# Supplementary Note: Side-Chain Substitutions Across a Nanobody Interface with a HutD-Family Protein

## The starting design and how it sits

The target is a HutD-family protein from Aquimarina, possibly one domain of a longer chain. The binder is a nanobody of 122 residues. Structures are predicted, and effects on binding are judged in silico from how a model scores the interface; nothing here is measured. Numbering runs sequentially along each chain, not by an antibody scheme.

Target sequence: MEITVITADTFKINTWSGGTTTQFFMYPPTANYKELNFDFRLSMATVAVEKSVFTSLPGVSRILLVLDGEITLQHENQHTKQLSKLDSDVFEGGWKTSSIGKCTDFNLMTTGNTVGTLDARNVTQNENISYAIQNKRDWVFVYTYSGEVSVNINDKTYTISQSDMLMVHQPIATTIRINAIKDSTLVFSEITTNY

Starting design: QVQLQESGGGSVQPGGSLTLSCAASGYTKNITRMGWFRQAPGKENEGVAAIVIYDGSTTYADSVKGRFTISRDNAKDTVYLRMNSLKPEDTAIYYCASKVIDLRRAYYEMYWGQGTQVTVSS

In silico complex, binder last:
């Protein structure tokens, strides 16, 4: 089990016509986003335009979680979902998707037989929560969108400041204990590669 | 929940052919990808072939390209793996797998079949 705190100053930010995208992590590290040859990718987008048409990403599975704002996702011939703060949707990158509304959203993209989850929680200052890692996972991520938390894993403590990310590679079955130093919004992602 | 049932495994001489099938049942509307994995004795699980439900595109492991073909019957929620020019190295348990959207939880899940044995020997 390897534990790393990835600090915000290391993330790559890309500006596009309708907003920005921050890439947090892409595996394998040698993958190229435009070639869609990653196993998974974690990112956050700020959508600054009211209407957006998503780029087609054939073979990519997506989970989108709203952190701020409100958005309606329209997936042609599939489904439509209105998302408020901390709501999520799941869809294929190859679907014809458009959106209405402005937001900040957190994204998990996977390919092939890689799967994962996104979950977000608000934690009040000085509150303690437990996050159980059940079943074998290959990766666990904890992102501090706002606030600051202290994380205890295997009797070691890590401070995850605003915009920093905790990465746990090849976790053992355990409980992550989290104390909110400030009122915080956290995003959790668990990844299984299914080799 | 999705259930997967494989069939068509067996023993064949080198150079022979087999066709595996995998029938999906249960909540199959949200299947997005189906495919085959194999595990040879003493080896790790290996992806063999897969088909994307939305557009029918296929992928193959390099070791089986040109010899194996994956296809799908949409009306029956069934995937086939036609295996030609079989080699002793293809001996393995073959598992059907499906990638499924859970709309309520907004997650993807993987479902697996029980496996079917393919043996290639003289």
């Amino acid at each position: 089990m390897e534990i790393t705190v990835i600090t915000a100053d290391t993330f790559k930010i890309n500006t596009w016509s309708g907003g920005t995208t921050t890439q947090f992590f892409m595996y394998p590290p040698t993958a190229n986003y435009k070639e869609l040859n990653f196993d998974f990718r974690l990112s956050m987008a700020t959508v600054a335009v009211e209407k957006s048409v998503f780029t087609s990403l054939p073979g990519v599975s997506r989970i989108l979680l709203v952190l701020d704002g409100e958005i309606t996702l329209q997936h042609e011939n599939q489904h439509t979902k209105q998302l408020s703060k901390l709501d999520s949707d799941v869809f294929e990158g190859g679907w014809k998707t458009s959106s209405i509304g402005k937001c900040t959203d957190f994204n998990l993209m996977t390919t092939g037989n890689t799967v994962g989850t996104l979950d977000a929680r608000n934690v009040t200052q000085n509150e303690n929560i437990s996050y159980a890692i059940q079943n074998k996972r290959d990766w666990v991520f904890v992102y501090t969108y706002s606030g600051e938390v202290s994380v205890n894993i295997n009797d070691k403590t890590y401070t995850i400041s605003q915009s920093d990310m905790l990465m746990v590679h090849q976790p053992i079955a355990t409980t992550i204990r989290i104390n909110a130093i400030k009122d915080s919004t956290l995003v959790f992602s668990e990844i299984t590669t299914n080799y | 929940q999705v259930q997967l049932q494989e069939s068509g495994g067996g023993s064949v001489q080198p150079g022979g052919s087999l066709t595996l099938s995998c029938a999906a049942s249960g909540y199959t509307k949200n299947i997005t990808r189906m495919g085959w994995f194999r595990q040879a004795p003493g080896k790790e699980n290996e992806g063999v072939a897969a088909i994307v439900i939305y557009d029918g595109s296929t992928t193959y492991a390099d070791s089986v390209k040109g010899r194996f073909t994956i296809s799908r019957d949409n009306a029956k929620d069934t995937v086939y793996l036609r295996m030609n020019s079989l080699k002793p190295e293809d001996t393995a348990i073959y598992y059907c797998a499906s990638k499924v959207i859970d709309l309520r939880r907004a997650y993807y899940e993987m479902y697996w079949g029980q496996g079917t044995q393919v043996t290639v020997s003289s």

The starting nanobody lies against target strands that include S61, V90, E92, T110 and V115, and against loops around W95, G112 to T114 and Y195. CDR3 supplies most of the contacts. Binder K99 hydrogen-bonds to target S61 and T110 and to the backbone of G112 and T114. Binder Y108 rests on S61, V90, E92 and V115, with side-chain hydrogen bonds to E92 and the backbone of F91. CDR1 contributes T32, against E92, and R33, against G112. In CDR2, Y54 covers G94 and W95. Framework residues F37, N45 and W112 reach N113, Y195 and N194, respectively.

Each mutant below is compared with the current lead, the best design up to that point.

## CDR3 positions 103 and 105

Per the run, L103R/R105K appears to compromise binding. In the current lead, L103 makes only slight contact with target H79, K81 and V90, and R105 has no steady partner. R103 grazes H79 and W95, K105 finds nothing, and nearby A106 loses its contacts with S88, D89 and V90. That loss may contribute, but the pair cannot be separated here. The starting design remains the lead.

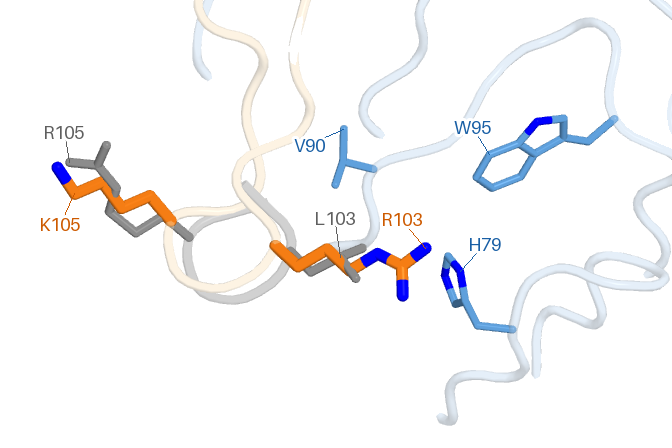
L103R/R105K, with the old side chains in gray, the new ones in orange and target residues H79, V90 and W95 in blue. Here and below, any dashes link polar atoms that lie close in one sampled model; a bond that most other predictions lack is treated as absent in the text.

In the R105K variant, the predicted bond with the target is much weaker than in the current lead. The substitution keeps the positive charge at a CDR3 position with no steady target contact. The model does not settle on a reliable placement for this mutant, so its contacts cannot be read, and the size of the drop stays unexplained. The lead is unchanged.

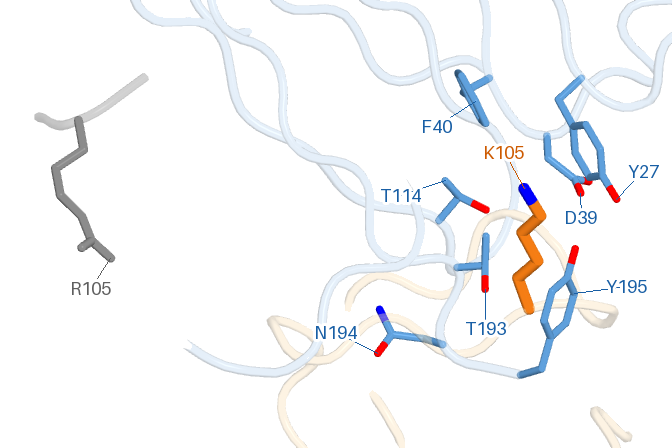
R105K laid onto the earlier design's pose, with target residues Y27, D39, F40, T114, T193, N194 and Y195.

## Position 108 with CDR2, and the CDR1 pair

Here is the call for D55V/Y108D: predicted binding is down, and steeply. D55, in CDR2, has no steady target contact in the lead, whereas Y108 sits in the middle of the CDR3 contacts. Replacing that tyrosine with a small, charged aspartate removes an aromatic ring, a plausible source of the loss, though the two substitutions came together and the mutant's pose is uncertain. The lead stands.

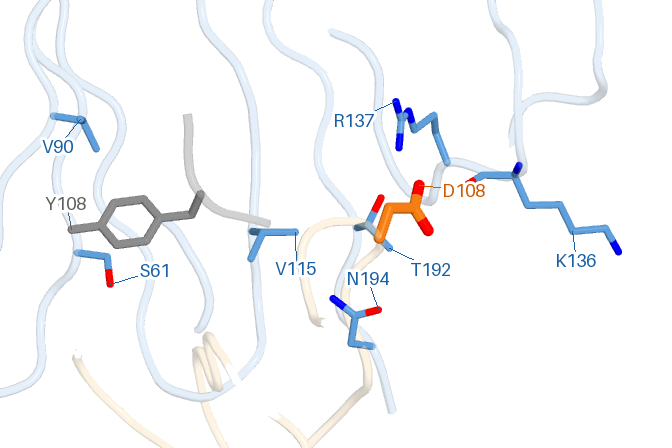
Y108D, from the D55V/Y108D mutant, laid onto the earlier design's pose, with target residues S61, V90, V115, K136, R137, T192 and N194.

The model suggests that T32G/R33S leaves affinity for the target far lower than before. Both residues are in CDR1: T32 touches target E92 and R33 lies on G112. Both replacements are smaller, and the arginine's charge is gone, so lost reach may matter. No dependable pose emerges to test this, and neither substitution can be singled out. The starting design is still the lead.

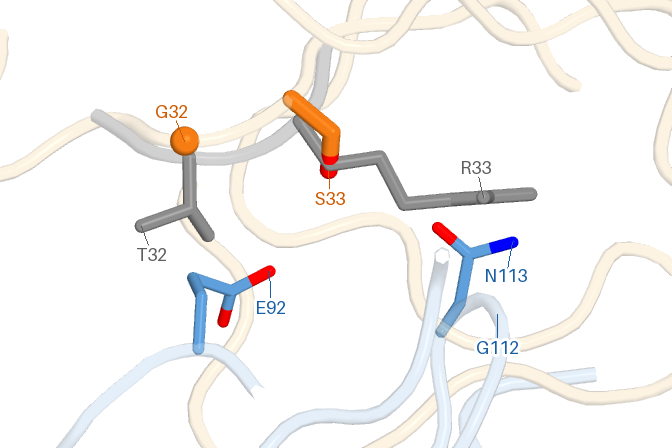
T32G/R33S laid onto the earlier design's pose, with target residues E92, G112 and N113.

## CDR2 position 54 and CDR3 position 107

Predicted binding strength for the Y54G/Y107A variant seems higher than for the current lead. G54 gives up the tyrosine's contacts with target G94 and W95, while A107 still touches T117. Elsewhere, R33 gains a hydrogen bond to N113 and Y108 gains contact with I63, although A106 loses S88, D89 and V90, and R105 now lies near the like-charged R137. Smaller side chains may let the remaining contacts settle better, but the credit belongs to the pair. Both substitutions are carried forward in a new lead.

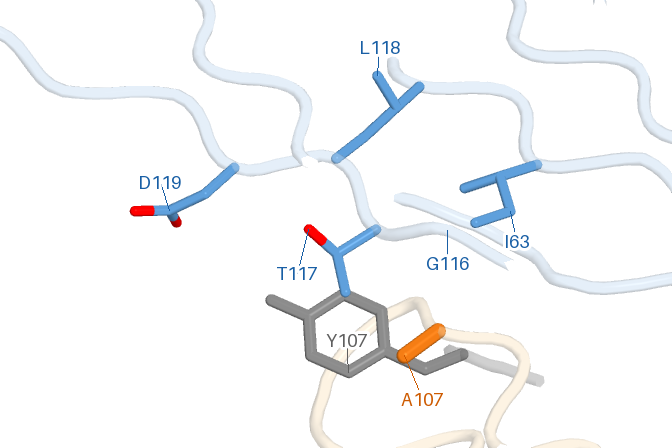
Y107A, from the Y54G/Y107A mutant, with target residues I63, G116, T117, L118 and D119.

## The CDR3 core: positions 99, 106, 108 and 110

Per the run, Y108D appears to compromise binding severely. In the lead, Y108 contacts S61, R62, I63, V90, E92 and V115, its side chain hydrogen-bonds to E92 and the backbone of F91, and its own backbone bonds with that of G116. D108 keeps the backbone bond and touches V115, and its side chain bonds to the backbone of G116, but the rest is gone. An aspartate is probably too small to replace the ring, and its negative charge suits a site beside E92 poorly. The lead is kept.

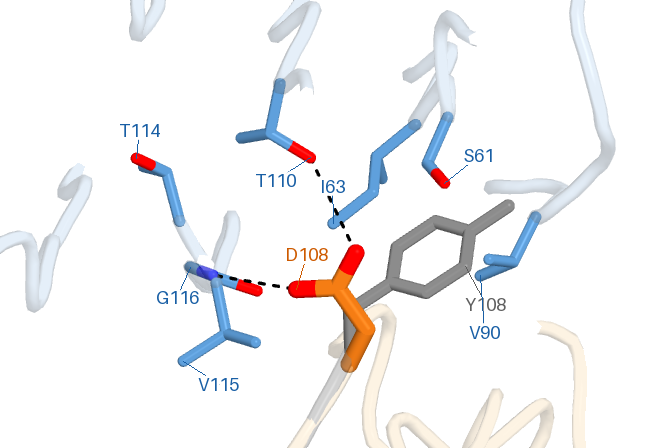
Y108D, with target residues S61, I63, V90, T110, T114, V115 and G116.

In the K99S/Y108M variant, the predicted bond with the target is far weaker than in the current lead. S99 loses all four of the lysine's hydrogen bonds and only grazes V115. M108 keeps S61, I63, V115 and the backbone bond with G116, but not the side-chain bonds to F91 and E92. R33 shifts from N113 to S61, T110 and T111. Lost polar contacts are the likely cause, with the shares of the two positions unresolved. Neither substitution is retained.

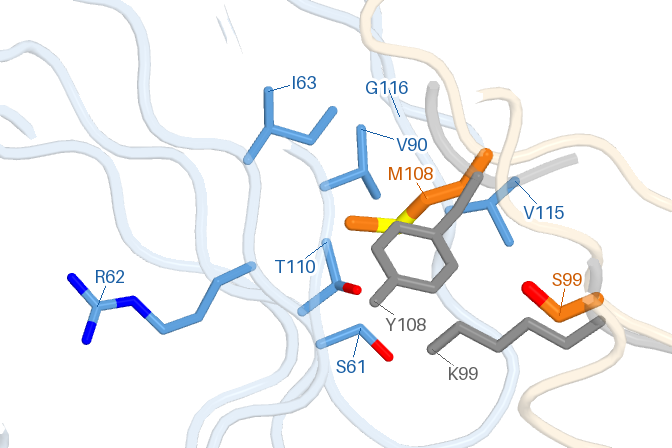
K99S/Y108M, with target residues S61, R62, I63, V90, T110, V115 and G116.

Here is the call for A106S/M110Y: predicted binding is down by a wide margin. S106 gains hydrogen bonds to target K81 and the backbone of S88, but the backbone bond between position 106 and L118 disappears. Y110 keeps V115 and Y195 and loses N113. R33 also loses its bond to N113, and N45 its bond to the backbone of Y195. The new serine bonds evidently do not compensate in the model; which substitution does the harm is unclear. The lead holds.

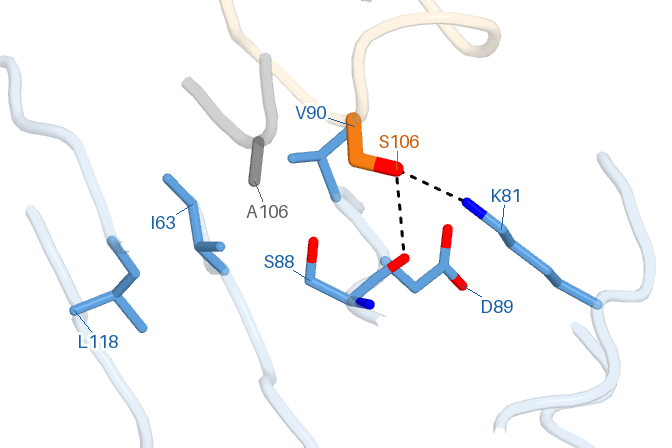
A106S, from the A106S/M110Y mutant, with target residues I63, K81, S88, D89, V90 and L118.

The model suggests that Y108F/M110T leaves affinity for the target far lower than before. F108 keeps an aromatic ring but lacks the hydroxyl group, so it cannot make the tyrosine's side-chain hydrogen bonds. T110 is smaller than the methionine that touches N113, V115 and Y195. Either change could hurt, and with no trustworthy pose the two cannot be told apart. The lead does not change.

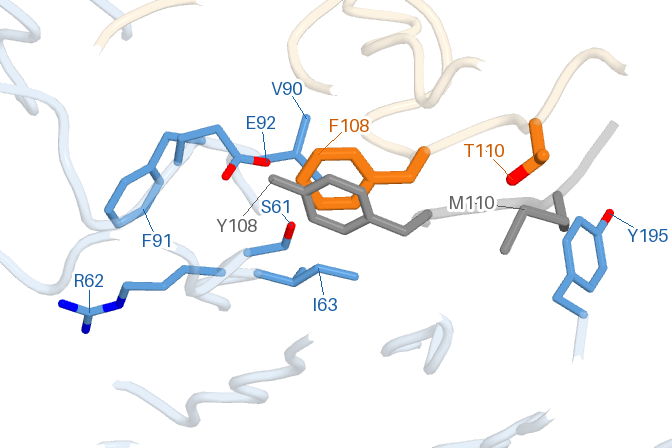
Y108F/M110T laid against target residues S61, R62, I63, V90, F91, E92 and Y195.

## Position 103 and the outer CDR1 residues

Predicted binding strength for the L103R variant seems higher than for the current lead. L103 touches only V90 of the target. R103 instead forms a salt bridge with D89 and a side-chain hydrogen bond to the backbone of V90. Pairing opposite charges is a plausible contributor, though this comparison alone cannot show how much it matters. L103R joins Y54G and Y107A in the new lead.

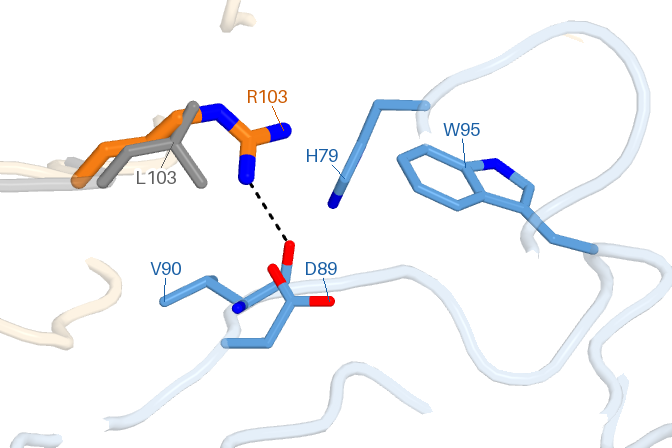
L103R, with target residues H79, D89, V90 and W95.

Per the run, N30G/T32V appears to be neutral. N30 has no steady target contact, and neither does G30. T32 and V32 both rest against target E92. With the contacts unchanged, a level result is unsurprising: the threonine's hydroxyl makes no recorded bond that valine would lose. The current lead is retained.

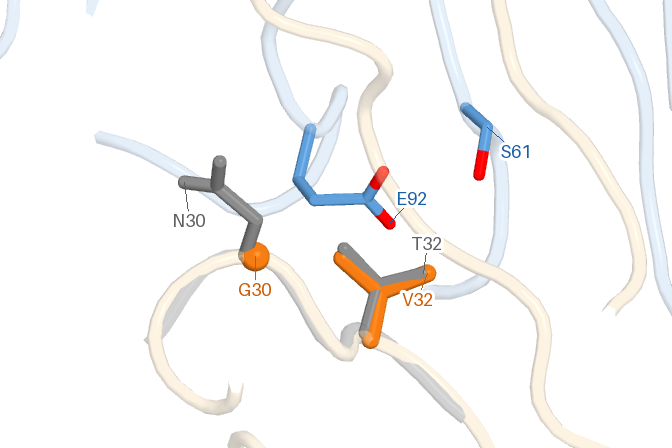
N30G/T32V, with target residues S61 and E92.

## Positions 33 and 105

In the R33F variant, the predicted bond with the target is much weaker than in the current lead. R33 lies on G112 and hydrogen-bonds to N113; F33 only brushes N113. M110 and W112 pick up N194, but F37 and N45 lose Y195, and K99 loses its bond to T110. Phenylalanine is bulky but cannot supply the arginine's polar contact, which probably explains part of the drop. R33 stays.

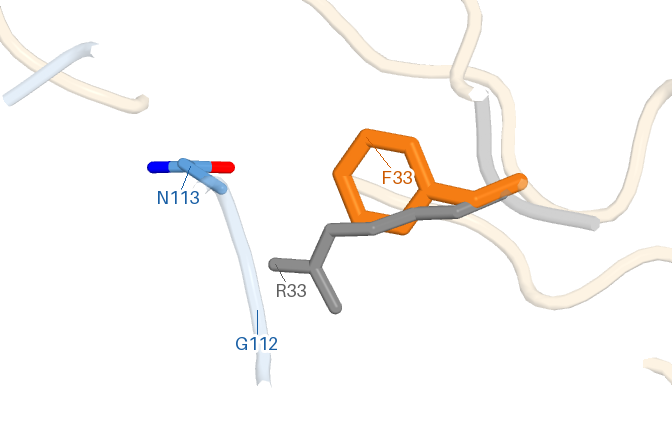
R33F, with target residues G112 and N113.

Here is the call for R105K: predicted binding is flat. In this lead, R105 sits near target R137, which carries the same charge, and has no favorable partner. K105 merely grazes Q134. Little is gained or lost, in keeping with the level result. The same substitution looked very damaging in the starting design, and the contacts do not explain the difference. The lead keeps its arginine.

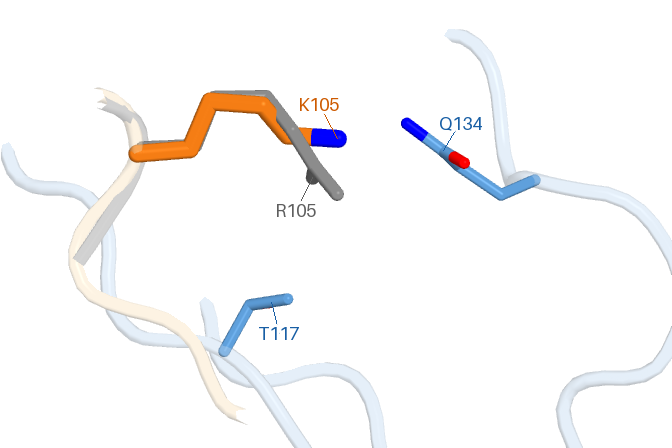
R105K, with target residues T117 and Q134.

The model suggests that R33T leaves affinity for the target far lower than before. T33 has no steady target contact, so both the contact with G112 and the hydrogen bond to N113 vanish. Threonine is polar, but it is probably too short to replace the arginine here. The lead is unaltered.

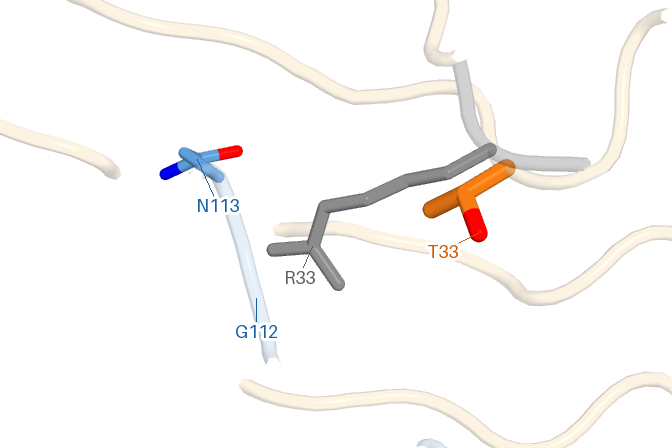
R33T, with target residues G112 and N113.

Predicted binding strength for the R33P variant seems far lower than for the current lead. P33 only skims E92. F37 gains G112 and W112 gains N113, yet F37 loses Y195, K99 loses T110 and Y108 loses R62. Proline has neither the charge nor the polar side chain of arginine, a likely part of the loss. R33 is again kept.

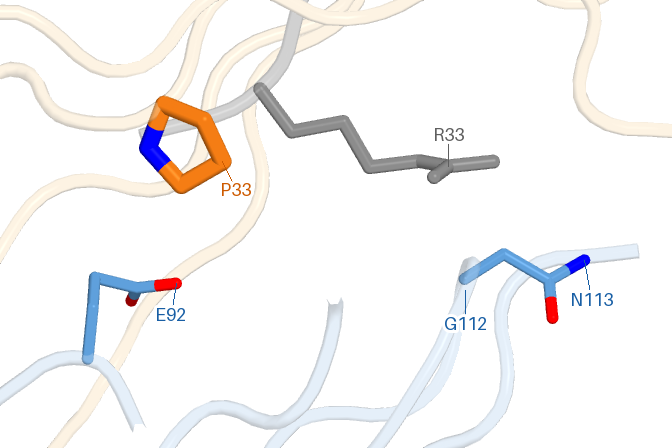
R33P, with target residues E92, G112 and N113.

## Positions 103 and 32

Per the run, R103A appears to be neutral. A103 has no steady contact, so the salt bridge with D89 and the bond to the backbone of V90 are both lost at no clear predicted cost. The inference is that this exposed charge pair adds little by itself. The lead retains R103.

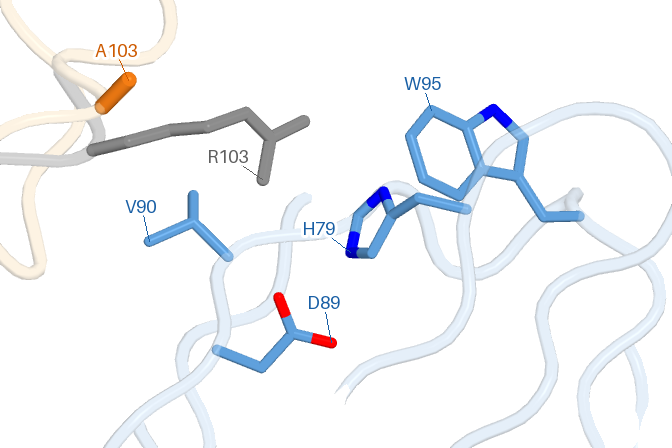
R103A, with target residues H79, D89, V90 and W95.

In the T32V/R103L variant, the predicted bond with the target is as strong as in the current lead. V32 still rests on E92. L103 makes no steady contact, while Y108 gains a side-chain hydrogen bond to the backbone of R62. That new bond may offset the lost salt bridge, but the pairing leaves this open. The lead is not replaced.

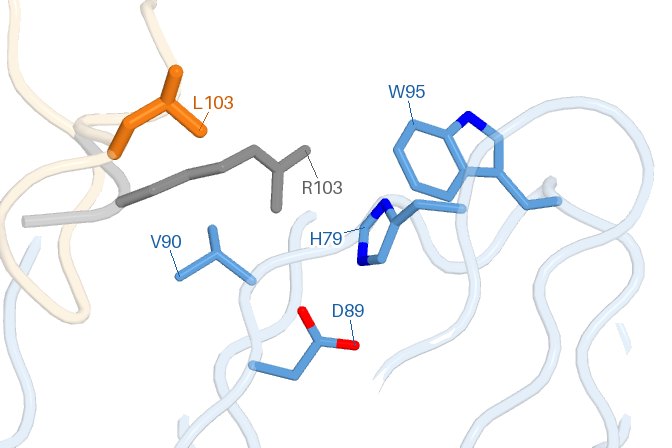
R103L, from the T32V/R103L mutant, with target residues H79, D89, V90 and W95.

## The final design and what this target wants

The best design overall carries Y54G, Y107A and L103R, and is predicted to bind far better than the starting design.

Final design: QVQLQESGGGSVQPGGSLTLSCAASGYTKNITRMGWFRQAPGKENEGVAAIVIGDGSTTYADSVKGRFTISRDNAKDTVYLRMNSLKPEDTAIYYCASKVIDRRRAAYEMYWGQGTQVTVSS

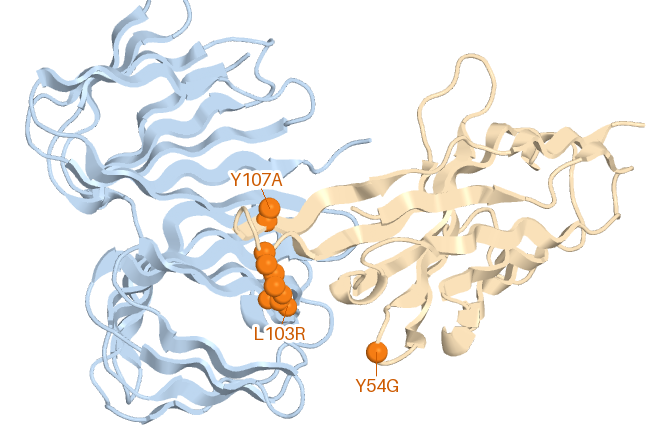
The whole final complex, with the target in pale blue, the binder in pale orange and the side chains that differ from the start as orange spheres.

The predictions favor a tyrosine at 108, where a ring meets S61, I63, V90 and V115 and a hydroxyl group serves E92 and the backbone of F91. Aspartate fails there on its own; methionine and phenylalanine fail only in company, so their separate costs are unknown.

They also favor arginine at 33, facing G112 and N113. Phenylalanine, threonine and proline each fail alone, which argues for a long, positively charged, polar side chain. Lysine at 99 has the richest set of hydrogen bonds, to S61, T110, G112 and T114, and is best kept, although its loss was tried only alongside Y108M. Positions 106 and 110 also call for caution, since A106S and M110Y were tested together.

Elsewhere the demands look looser. Glycine at 54 with alanine at 107 is favored as a pair. Valine does as well as threonine at 32 in the mutants tried. At 103, arginine improved on leucine once, yet alanine matches it, and so does leucine when combined with T32V, so the salt bridge with D89 is optional at best. At 105, lysine is level in the later lead but not in the starting design, so arginine is the safer choice.

What to avoid is trading the polar reach of R33, or the ring and hydroxyl of Y108, for something smaller or purely greasy, and assuming that an added hydrogen bond or salt bridge will by itself improve predicted binding.